User: The target is a DUF6869 domain-containing protein from Stenotrophomonas, possibly just one domain of it. Where does this antibody Fv sit on it?

Target sequence: MDVIDDLIQADGALAWRVIDGIRRINGSDRVLASLAAGPLEDFLVAHGEDCTSGIEALARHDVQLGRLLLGVWQGRLSEALWARIQSISLTGR

Starting Fv: VH: QVQLVQSGAEVKKPGASVKVSCKASGYSLLKFVVHWVRQAPGQRLEWMGWILPFLDVTRYSQKFQDRVTITRDTSTTTAYMELSSLRSEDTAVYYCALSTEDVSHLTMDIWGQGTMVTVSS VL: DIVMTQSPDSLAVSLGERATINCKSSQSLLFSKDGKNDLAWYQQKPGQPPNLLIYWASTRASGVPDRFSGSGSGTDFTLTISSLQAEDVAVYYCHQTESYPFTFGGGTKVEIK

The predicted pose of the binder on its target:
């Protein structure tokens, strides 16, 4: 995922489109877990302060996006941001 | 607090297009959801669509999907709404509005002043 | 589309008296994941943009006077102005954000009797 990591730093909107595109093509549990633990977590570390309102708006009408967010670990996320992401995700784990 | 300033009134002929701008004074639009809503004279408000400026993701009302384009310019903190193939029934005040994290990202708690678009033959 | 129906279309209320506005949606506005209703109330005075009063059906927006309150859940919602003031003369709209397109009610014009 080196290309996606570079893209996250260079062009956040395009990085999101790639992540979003992958989950729409293949929503298997394995793919969602890999996206969540890798590029999505990195995306949220880099851009979460700017995009959580938008992600919440999208997830309110998209169950799979909520499931994807469930797989995100706190990692390097601030306490506040991680609490916000948990709130957006489905809590069926 | 963020203020939204919209471009000035427009007079158009049927078949033309109009592009209305909505500039945030102060800081970035990137944290917010930007909605476009119109109101014909004496009529109810009508939601047209929204954009997530940071993610560059849009959602449109089905009614307008073929004719409306919502865009943004992050360098100037400006959102735009373009409505094509104008008809007389498109005569309305067009508003931009924000959903902010202080209240709800789904409700419109900050509104622009409105832009009157008149379509007459 | 979720149809939002307000009643009455207009309402005349004496100063200091209670005004009650009803809004009915054609589908439930209750979002199961957080238990919140995707229903807001807006006030619009002549020549002005709308102003947010209530969100999540019952939460008052910042700076909105205590005399405004919202109630209801699911498909039936009410905006109450407990003691009408002269500055409350306006048209009031309910608005849903549960399902695209996000639709408004037809409005209720409130006037002083």
């Amino acid at each position: 995922m080196d290309v996606i990591d570079d893209l996250i730093q260079a062009d956040g909107a395009l990085a999101w489109r790639v992540i979003d595109g992958i989950r729409r093509i293949n929503g298997s549990d394995r793919v969602l877990a890999s996206l969540a633990a890798g590029p999505l977590e990195d995306f949220l570390v880099a851009h979460g302060e700017d995009c959580t309102s938008g992600i919440e708006a999208l997830a309110r009408h998209d169950v799979q996006l909520g499931r994807l967010l469930l797989g995100v670990w706190q990692g390097r996320l601030s306490e506040a941001l991680w609490a916000r992401i948990q709130s957006i995700s489905l809590t069926g784990r | 607090q963020v203020q939204l300033v919209q471009s000035g009134a427009e007079v158009k002929k049927p078949g033309a297009s109009v592009k209305v701008s909505c500039k945030a004074s102060g800081y970035s639009l990137l944290k917010f959801v930007v909605h476009w809503v119109r109101q014909a004279p004496g009529q109810r408000l009508e939601w047209m669509g929204w954009i997530l400026p940071f993610l560059d993701v849009t959602r449109y009302s089905q009614k307008f999907q073929d004719r409306v384009t919502i865009t943004r310019d992050t360098s100037t903190t400006t959102a735009y709404m373009e409505l094509s193939s104008l008809r007389s029934e498109d005569t309305a005040v067009y508003y931009c509005a924000l959903s902010t994290e202080d209240v709800s990202h789904l409700t419109m708690d900050i509104w622009g002043q409105g832009t009157m678009v008149t379509v007459s033959s | 589309d979720i149809v939002m129906t307000q009643s009455p279309d207009s309402l005349a209320v004496s100063l200091g008296e209670r005004a009650t506005i009803n809004c009915k949606s054609s589908q439930s506005l209750l979002f199961s994941k957080d238990g919140k209703n995707d229903l807001a109330w807006y006030q619009q005075k002549p020549g002005q943009p709308p102003n947010l009063l209530i969100y999540w059906a019952s939460t008052r927006a910042s700076g909105v006077p205590d005399r405004f309150s919202g109630s209801g859940s699911g498909t039936d919602f009410t905006l109450t102005i407990s003691s009408l003031q002269a500055e409350d003369v306006a048209v009031y709209y309910c608005h849903q954000t549960e399902s695209y397109p996000f639709t408004f009610g037809g409005g209720t014009k409130v006037e002083i009797k």

Model: The modelled site is almost entirely helical. It centers on the target's stretch from H47 to V63, with W16, R17, F43, R84, L90 and T91 contributing from elsewhere in the chain. All structures and outcomes here are computed, not measured.

Antibody residues are marked HC (heavy chain) or LC (light chain), and unmarked ones belong to the target. Numbering runs sequentially along each chain. Each design is built on and compared with the baseline, the best design so far.

User: HC H105 in CDR-H3 lies against E56 and A57, while LC D34 and LC D38 in CDR-L1 form salt bridges with R60. What does HC H105Y with LC D34Y/D38W do?

Model: Predicted affinity decreases sharply, and no reliable binding pose emerges. Replacing both of R60's acidic partners with bulky aromatics is a plausible cause, though the HC mutation may contribute. The starting design remains the baseline.

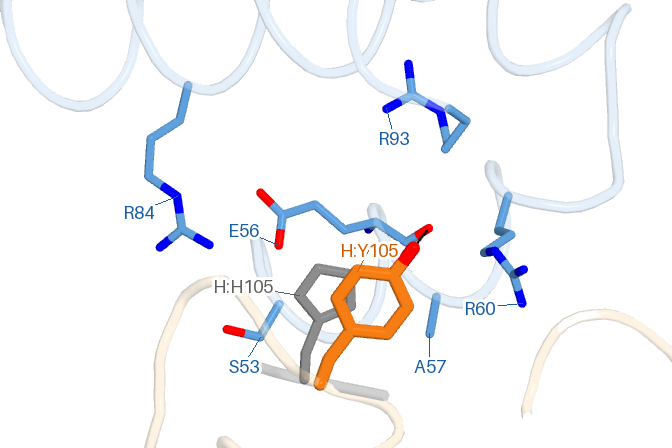
HC H105Y near E56, A57 and R60, with the old side chain gray, the new one orange and target residues blue. Here and below, any dashes link polar atoms that lie close in one sampled model; only those that persist from model to model count as bonds in the text.

User: HC D56 pairs with R17, HC E101 with R84, and LC D38 with R60. How about HC D56W/E101N with LC D38T?

Model: This design is predicted to impair binding and is dropped. HC W56 finds no lasting partner, HC N101 hydrogen-bonds to S53, and LC T38 only grazes R60. LC E98 picks up a salt bridge to R60, but that apparently cannot make up for the three removed.

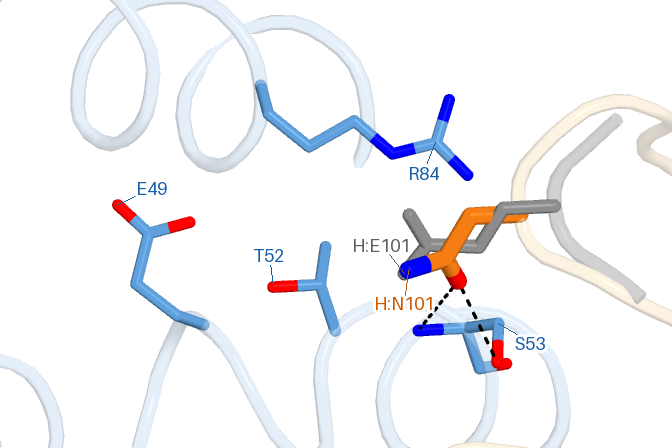
HC E101N with target residues T52, S53 and R84.

User: HC F54 in CDR-H2 rests on H47, D50 and C51. What happens with HC F54T?

Model: It is predicted to be tolerated, with no clear gain, so the baseline stays. Threonine merely brushes A13, D50 and C51, and HC L52 loses touch with L58. The thinner contacts don't explain the even result, but the ring seems dispensable.

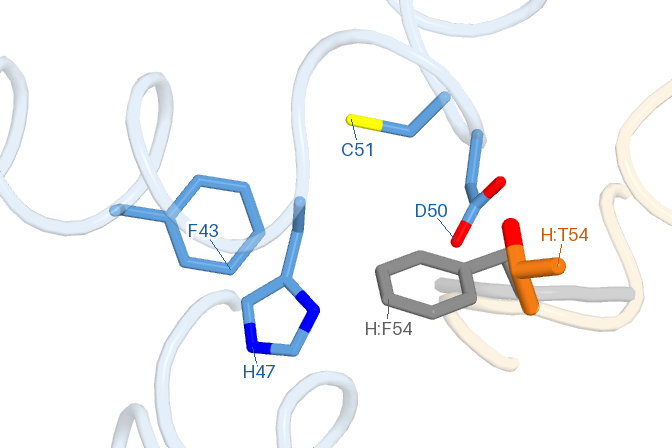
HC F54T with target residues H47, D50 and C51.

User: HC W50, also in CDR-H2, covers A57 and L58. What about HC W50I?

Model: The mutation is predicted to be severely damaging and is not kept. The complex has no dependable pose. Isoleucine is still hydrophobic, so tryptophan's broad, flat ring probably matters, either for covering this patch or for supporting the neighboring loops.

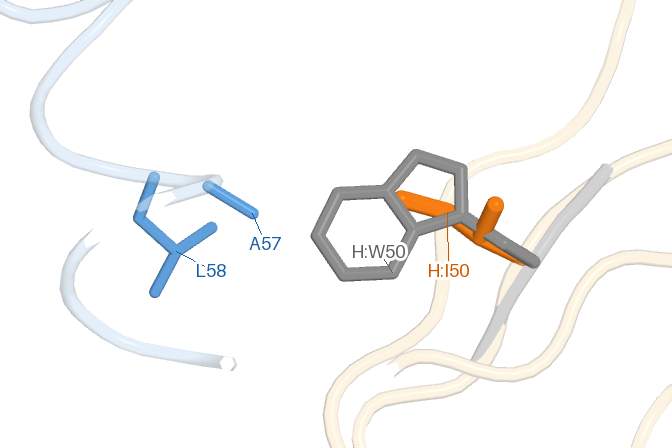
HC W50I with target residues A57 and L58.

User: LC K33 in CDR-L1 leans on L90. How does LC K33Y fare?

Model: Predicted affinity increases, and this becomes the baseline. Tyrosine contacts both L90 and T91, although HC L52 slips off L58. An aromatic ring likely suits the leucine surface better than a flexible, charged lysine does.

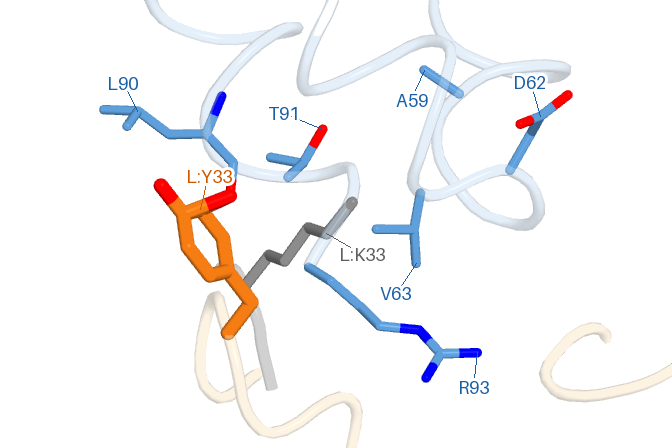
LC K33Y with target residues V63, L90 and T91.

User: In this baseline, HC S99 has no stable target contact, HC H105 touches E56, and LC E98 in CDR-L3 makes a backbone hydrogen bond with H61. What comes of HC S99D/H105P with LC E98N?

Model: The combination is predicted to improve binding, and all three mutations carry forward. HC P105 nestles against E56 and R60, HC D99 lightly touches S53, and LC N98 keeps the bond with H61. HC K31 gains a backbone hydrogen bond with S53, while LC T97 loses one with H61. Proline may steady CDR-H3, but no single mutation can be credited.

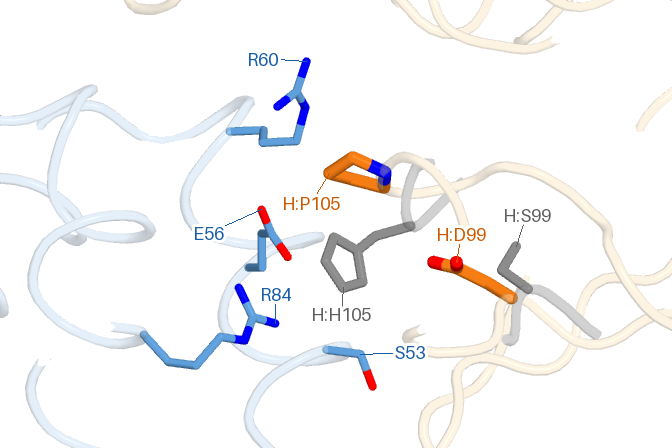
HC S99D/H105P with target residues S53, E56 and R60.

User: HC L55 sits against W16, F43 and C51, HC L106 against A57, and LC Y100 against H61. What about HC L55I/L106A with LC Y100H?

Model: This is predicted to impair binding badly, leaving no trustworthy pose, and the baseline holds. Three packing side chains change shape or shrink together. That probably loosens the fit, though their separate roles remain unresolved.

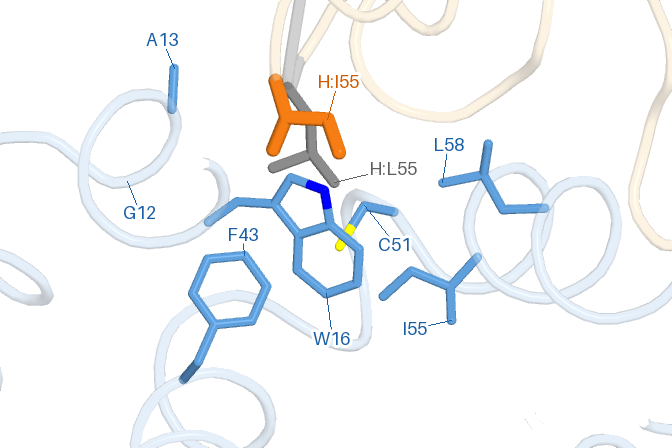
HC L55I with target residues W16, F43 and C51.

User: HC F32 in CDR-H1 skims S53, HC V57 meets L58, and LC Y33 lies on L90 and T91. What does HC F32A/V57T with LC Y33F give?

Model: A steep decrease in predicted affinity, so it is set aside. The model cannot place the antibody with confidence. The loss of a ring that may brace CDR-H1, added polarity beside L58, or the missing tyrosine hydroxyl could each contribute.

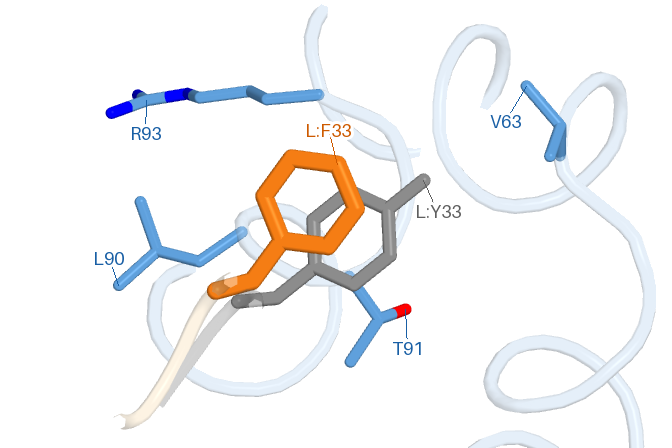
LC Y33F with target residues V63, L90 and T91.

User: HC K31 contacts D50 and has its backbone bond with S53. HC P105 touches E56 and R60, and LC F31 touches R60 and T91. How does HC K31Q/P105E with LC F31E do?

Model: It is predicted to be highly damaging, with no settled pose, and is discarded. It removes a positive charge near D50, adds a negative one near E56 and takes a ring away from R60. Poorer charge matching and lost packing are both possible explanations.

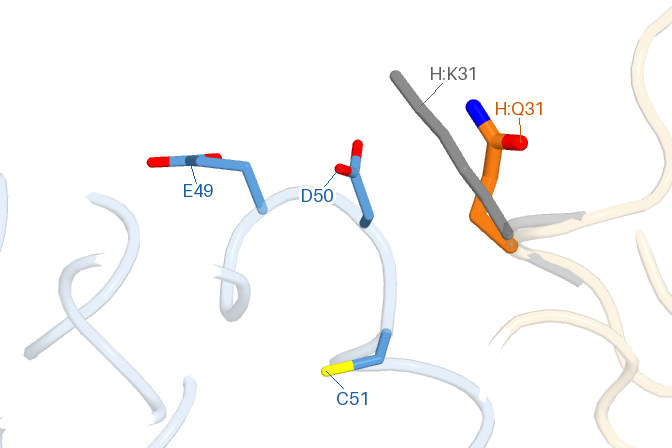
HC K31Q with target residues E49, D50 and C51.

User: What about HC P105Y with LC Y33F/D38T? That alters the proline on E56 and R60, the tyrosine on L90 and T91, and an aspartate paired with R60.

Model: Predicted affinity decreases greatly, and the baseline is unchanged. No convincing pose is found. Both designs containing LC D38T fare poorly, as do both containing LC Y33F, but neither mutation appears alone. Disturbing R60's surroundings from both chains may be part of the cost.

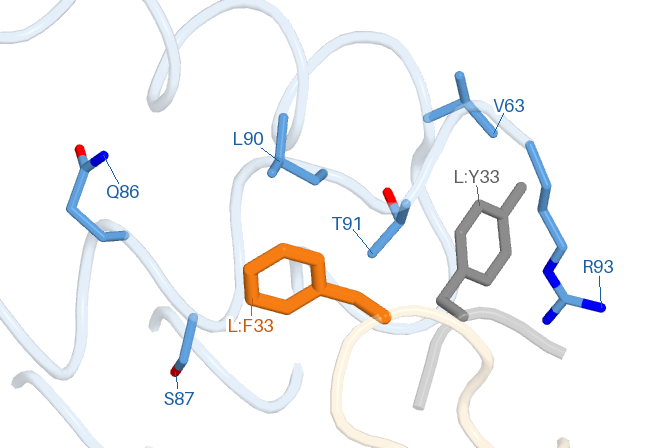
LC Y33F with target residues S87, L90 and T91.

User: HC P105 rests on E56 and R60, LC N98 has its backbone bond with H61, and LC F102 presses against H61. What is the effect of HC P105T with LC N98K/F102N?

Model: The design is predicted to impair binding strongly and is not adopted. HC T105 and LC N102 hold no steady contacts, while LC K98 retains the bond with H61. HC D102 gains a backbone hydrogen bond with R84 and HC S104 meets S53, but HC K31 loses its bond there. The new contacts seemingly cannot replace the lost packing.

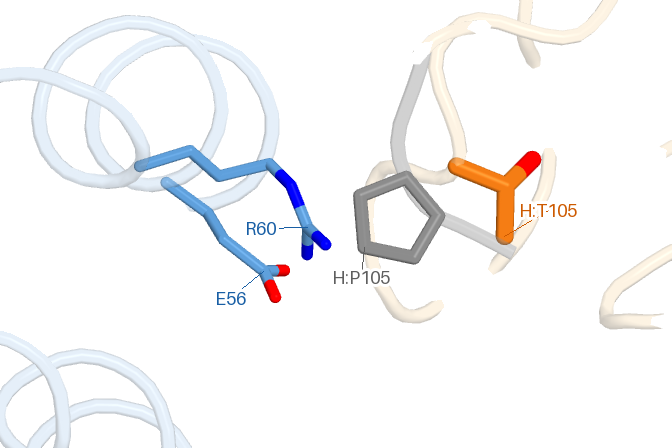
HC P105T with target residues E56 and R60.

User: LC F31 lies against R60 and T91. What does LC F31Y do?

Model: Predicted affinity is essentially unchanged, so phenylalanine stays. Tyrosine still packs against R60 and hydrogen-bonds to its backbone, and LC T97 regains its bond with H61. The T91 contact disappears, so gains and losses may cancel.

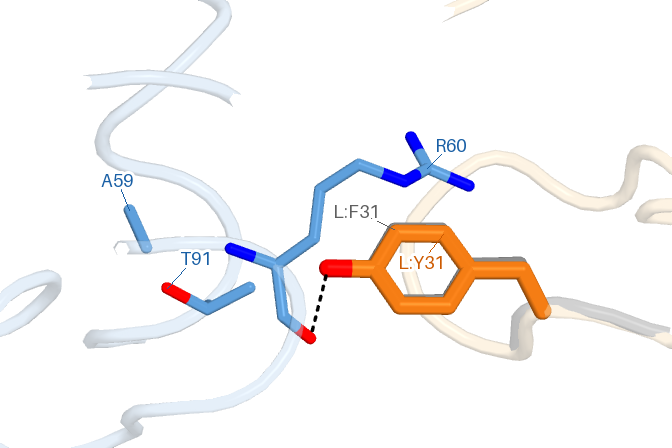
LC F31Y with target residues A59, R60 and T91.

User: HC L29 in CDR-H1 makes no consistent contact with the target. What about HC L29I?

Model: It is predicted to be tolerated, without displacing the baseline. Isoleucine also stays clear of the target, which likely explains why this conservative swap matters so little.

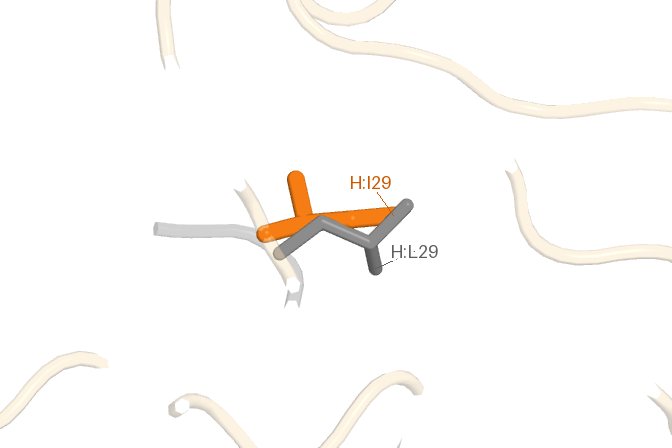
HC L29I, with no target residue close enough to be drawn.

User: How does HC W50G fare, replacing the tryptophan on A57 and L58?

Model: Predicted affinity decreases drastically, no credible pose remains, and tryptophan is retained. Glycine removes the side chain entirely. Together with HC W50I, this suggests that the position needs a large ring.

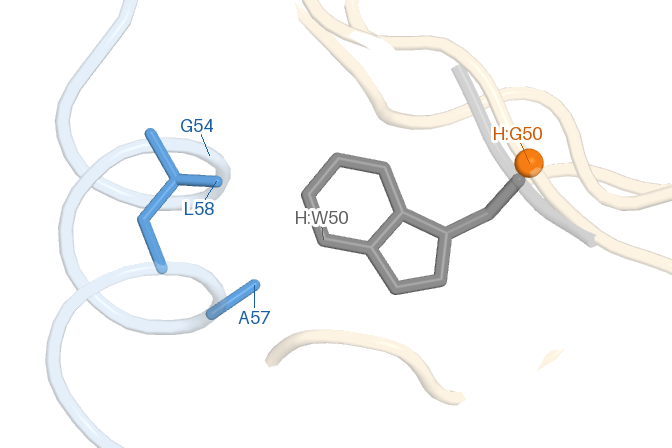
HC W50G with target residues G54, A57 and L58.

User: HC L52 in CDR-H2 now touches only G54. What happens with HC L52I?

Model: The mutation is predicted to be advantageous and joins the baseline. Isoleucine reaches both G54 and L58, HC F54 gains contact with C51, and HC E101 hydrogen-bonds to S53. Some contacts fade: HC K31 with S53, HC W50 with A57, and HC V57 with L58. Branching closer to the backbone probably fits this part of the helix more snugly.

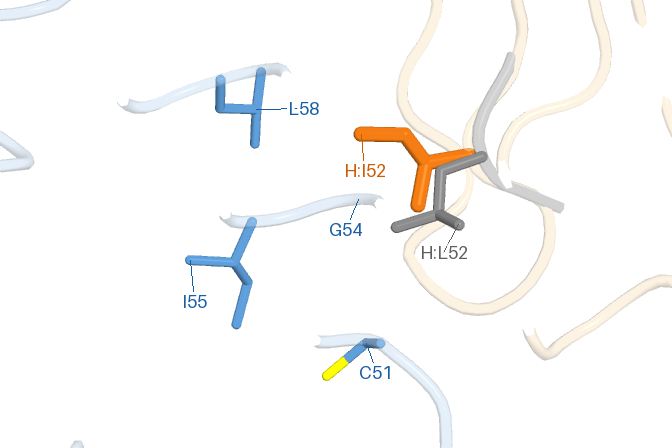
HC L52I with target residues C51, G54 and L58.

User: HC F32 makes only glancing contact with S53. What about HC F32Y?

Model: This is predicted to be tolerated, with no real change, and is not carried forward. Tyrosine skims S53 just as lightly, and its hydroxyl appears to find no target partner.

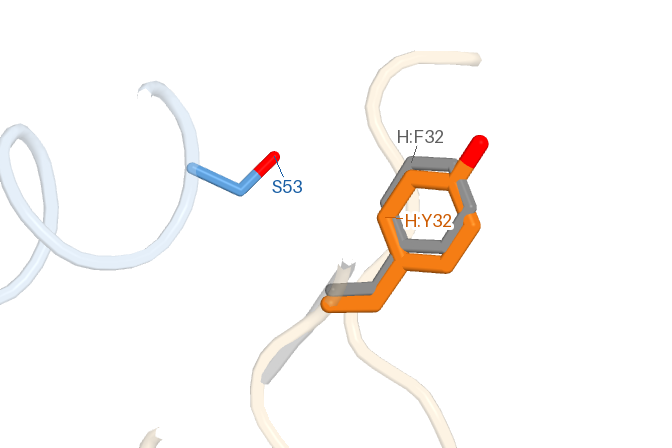
HC F32Y with target residue S53.

User: Which design is best overall?

Model: The one carrying HC L52I/S99D/H105P and LC K33Y/E98N. Its predicted affinity is far higher than the starting design's, and its interface is modelled with confidence.

Final Fv: VH: QVQLVQSGAEVKKPGASVKVSCKASGYSLLKFVVHWVRQAPGQRLEWMGWIIPFLDVTRYSQKFQDRVTITRDTSTTTAYMELSSLRSEDTAVYYCALDTEDVSPLTMDIWGQGTMVTVSS VL: DIVMTQSPDSLAVSLGERATINCKSSQSLLFSYDGKNDLAWYQQKPGQPPNLLIYWASTRASGVPDRFSGSGSGTDFTLTISSLQAEDVAVYYCHQTNSYPFTFGGGTKVEIK

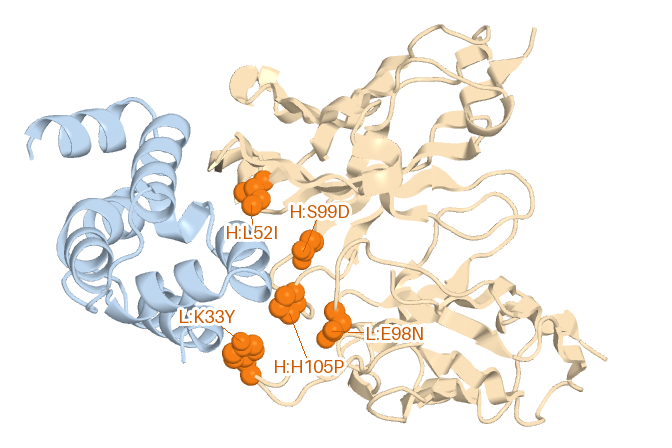
The whole final complex, with the target pale blue, the antibody pale orange and side chains that differ from the start as orange spheres.

User: So what does this target want from a binder?

Model: The predictions favor close hydrophobic packing along the helix bearing G54, A57 and L58, plus an aromatic ring on L90 and T91. Single mutations give the clearest support: tryptophan at HC 50, isoleucine over leucine at HC 52, and tyrosine over lysine at LC 33.

Other preferences rest on modelled contacts and combined mutations, so they are less certain. They include acidic partners for the arginines, with LC D34 and LC D38 on R60 and HC E101 on R84. They also include compact HC P105 against E56 and R60, HC L55 on W16, F43 and C51, HC L106 on A57, and LC Y100 on H61. The backbone bond from LC 98 to H61 persists with glutamate, asparagine or lysine.

There is some freedom too: HC 54 accepts threonine, HC 29 isoleucine, and HC 32 and LC 31 tyrosine. The predictions argue against shrinking HC W50, stripping away several salt bridges, or disrupting several packing residues at once.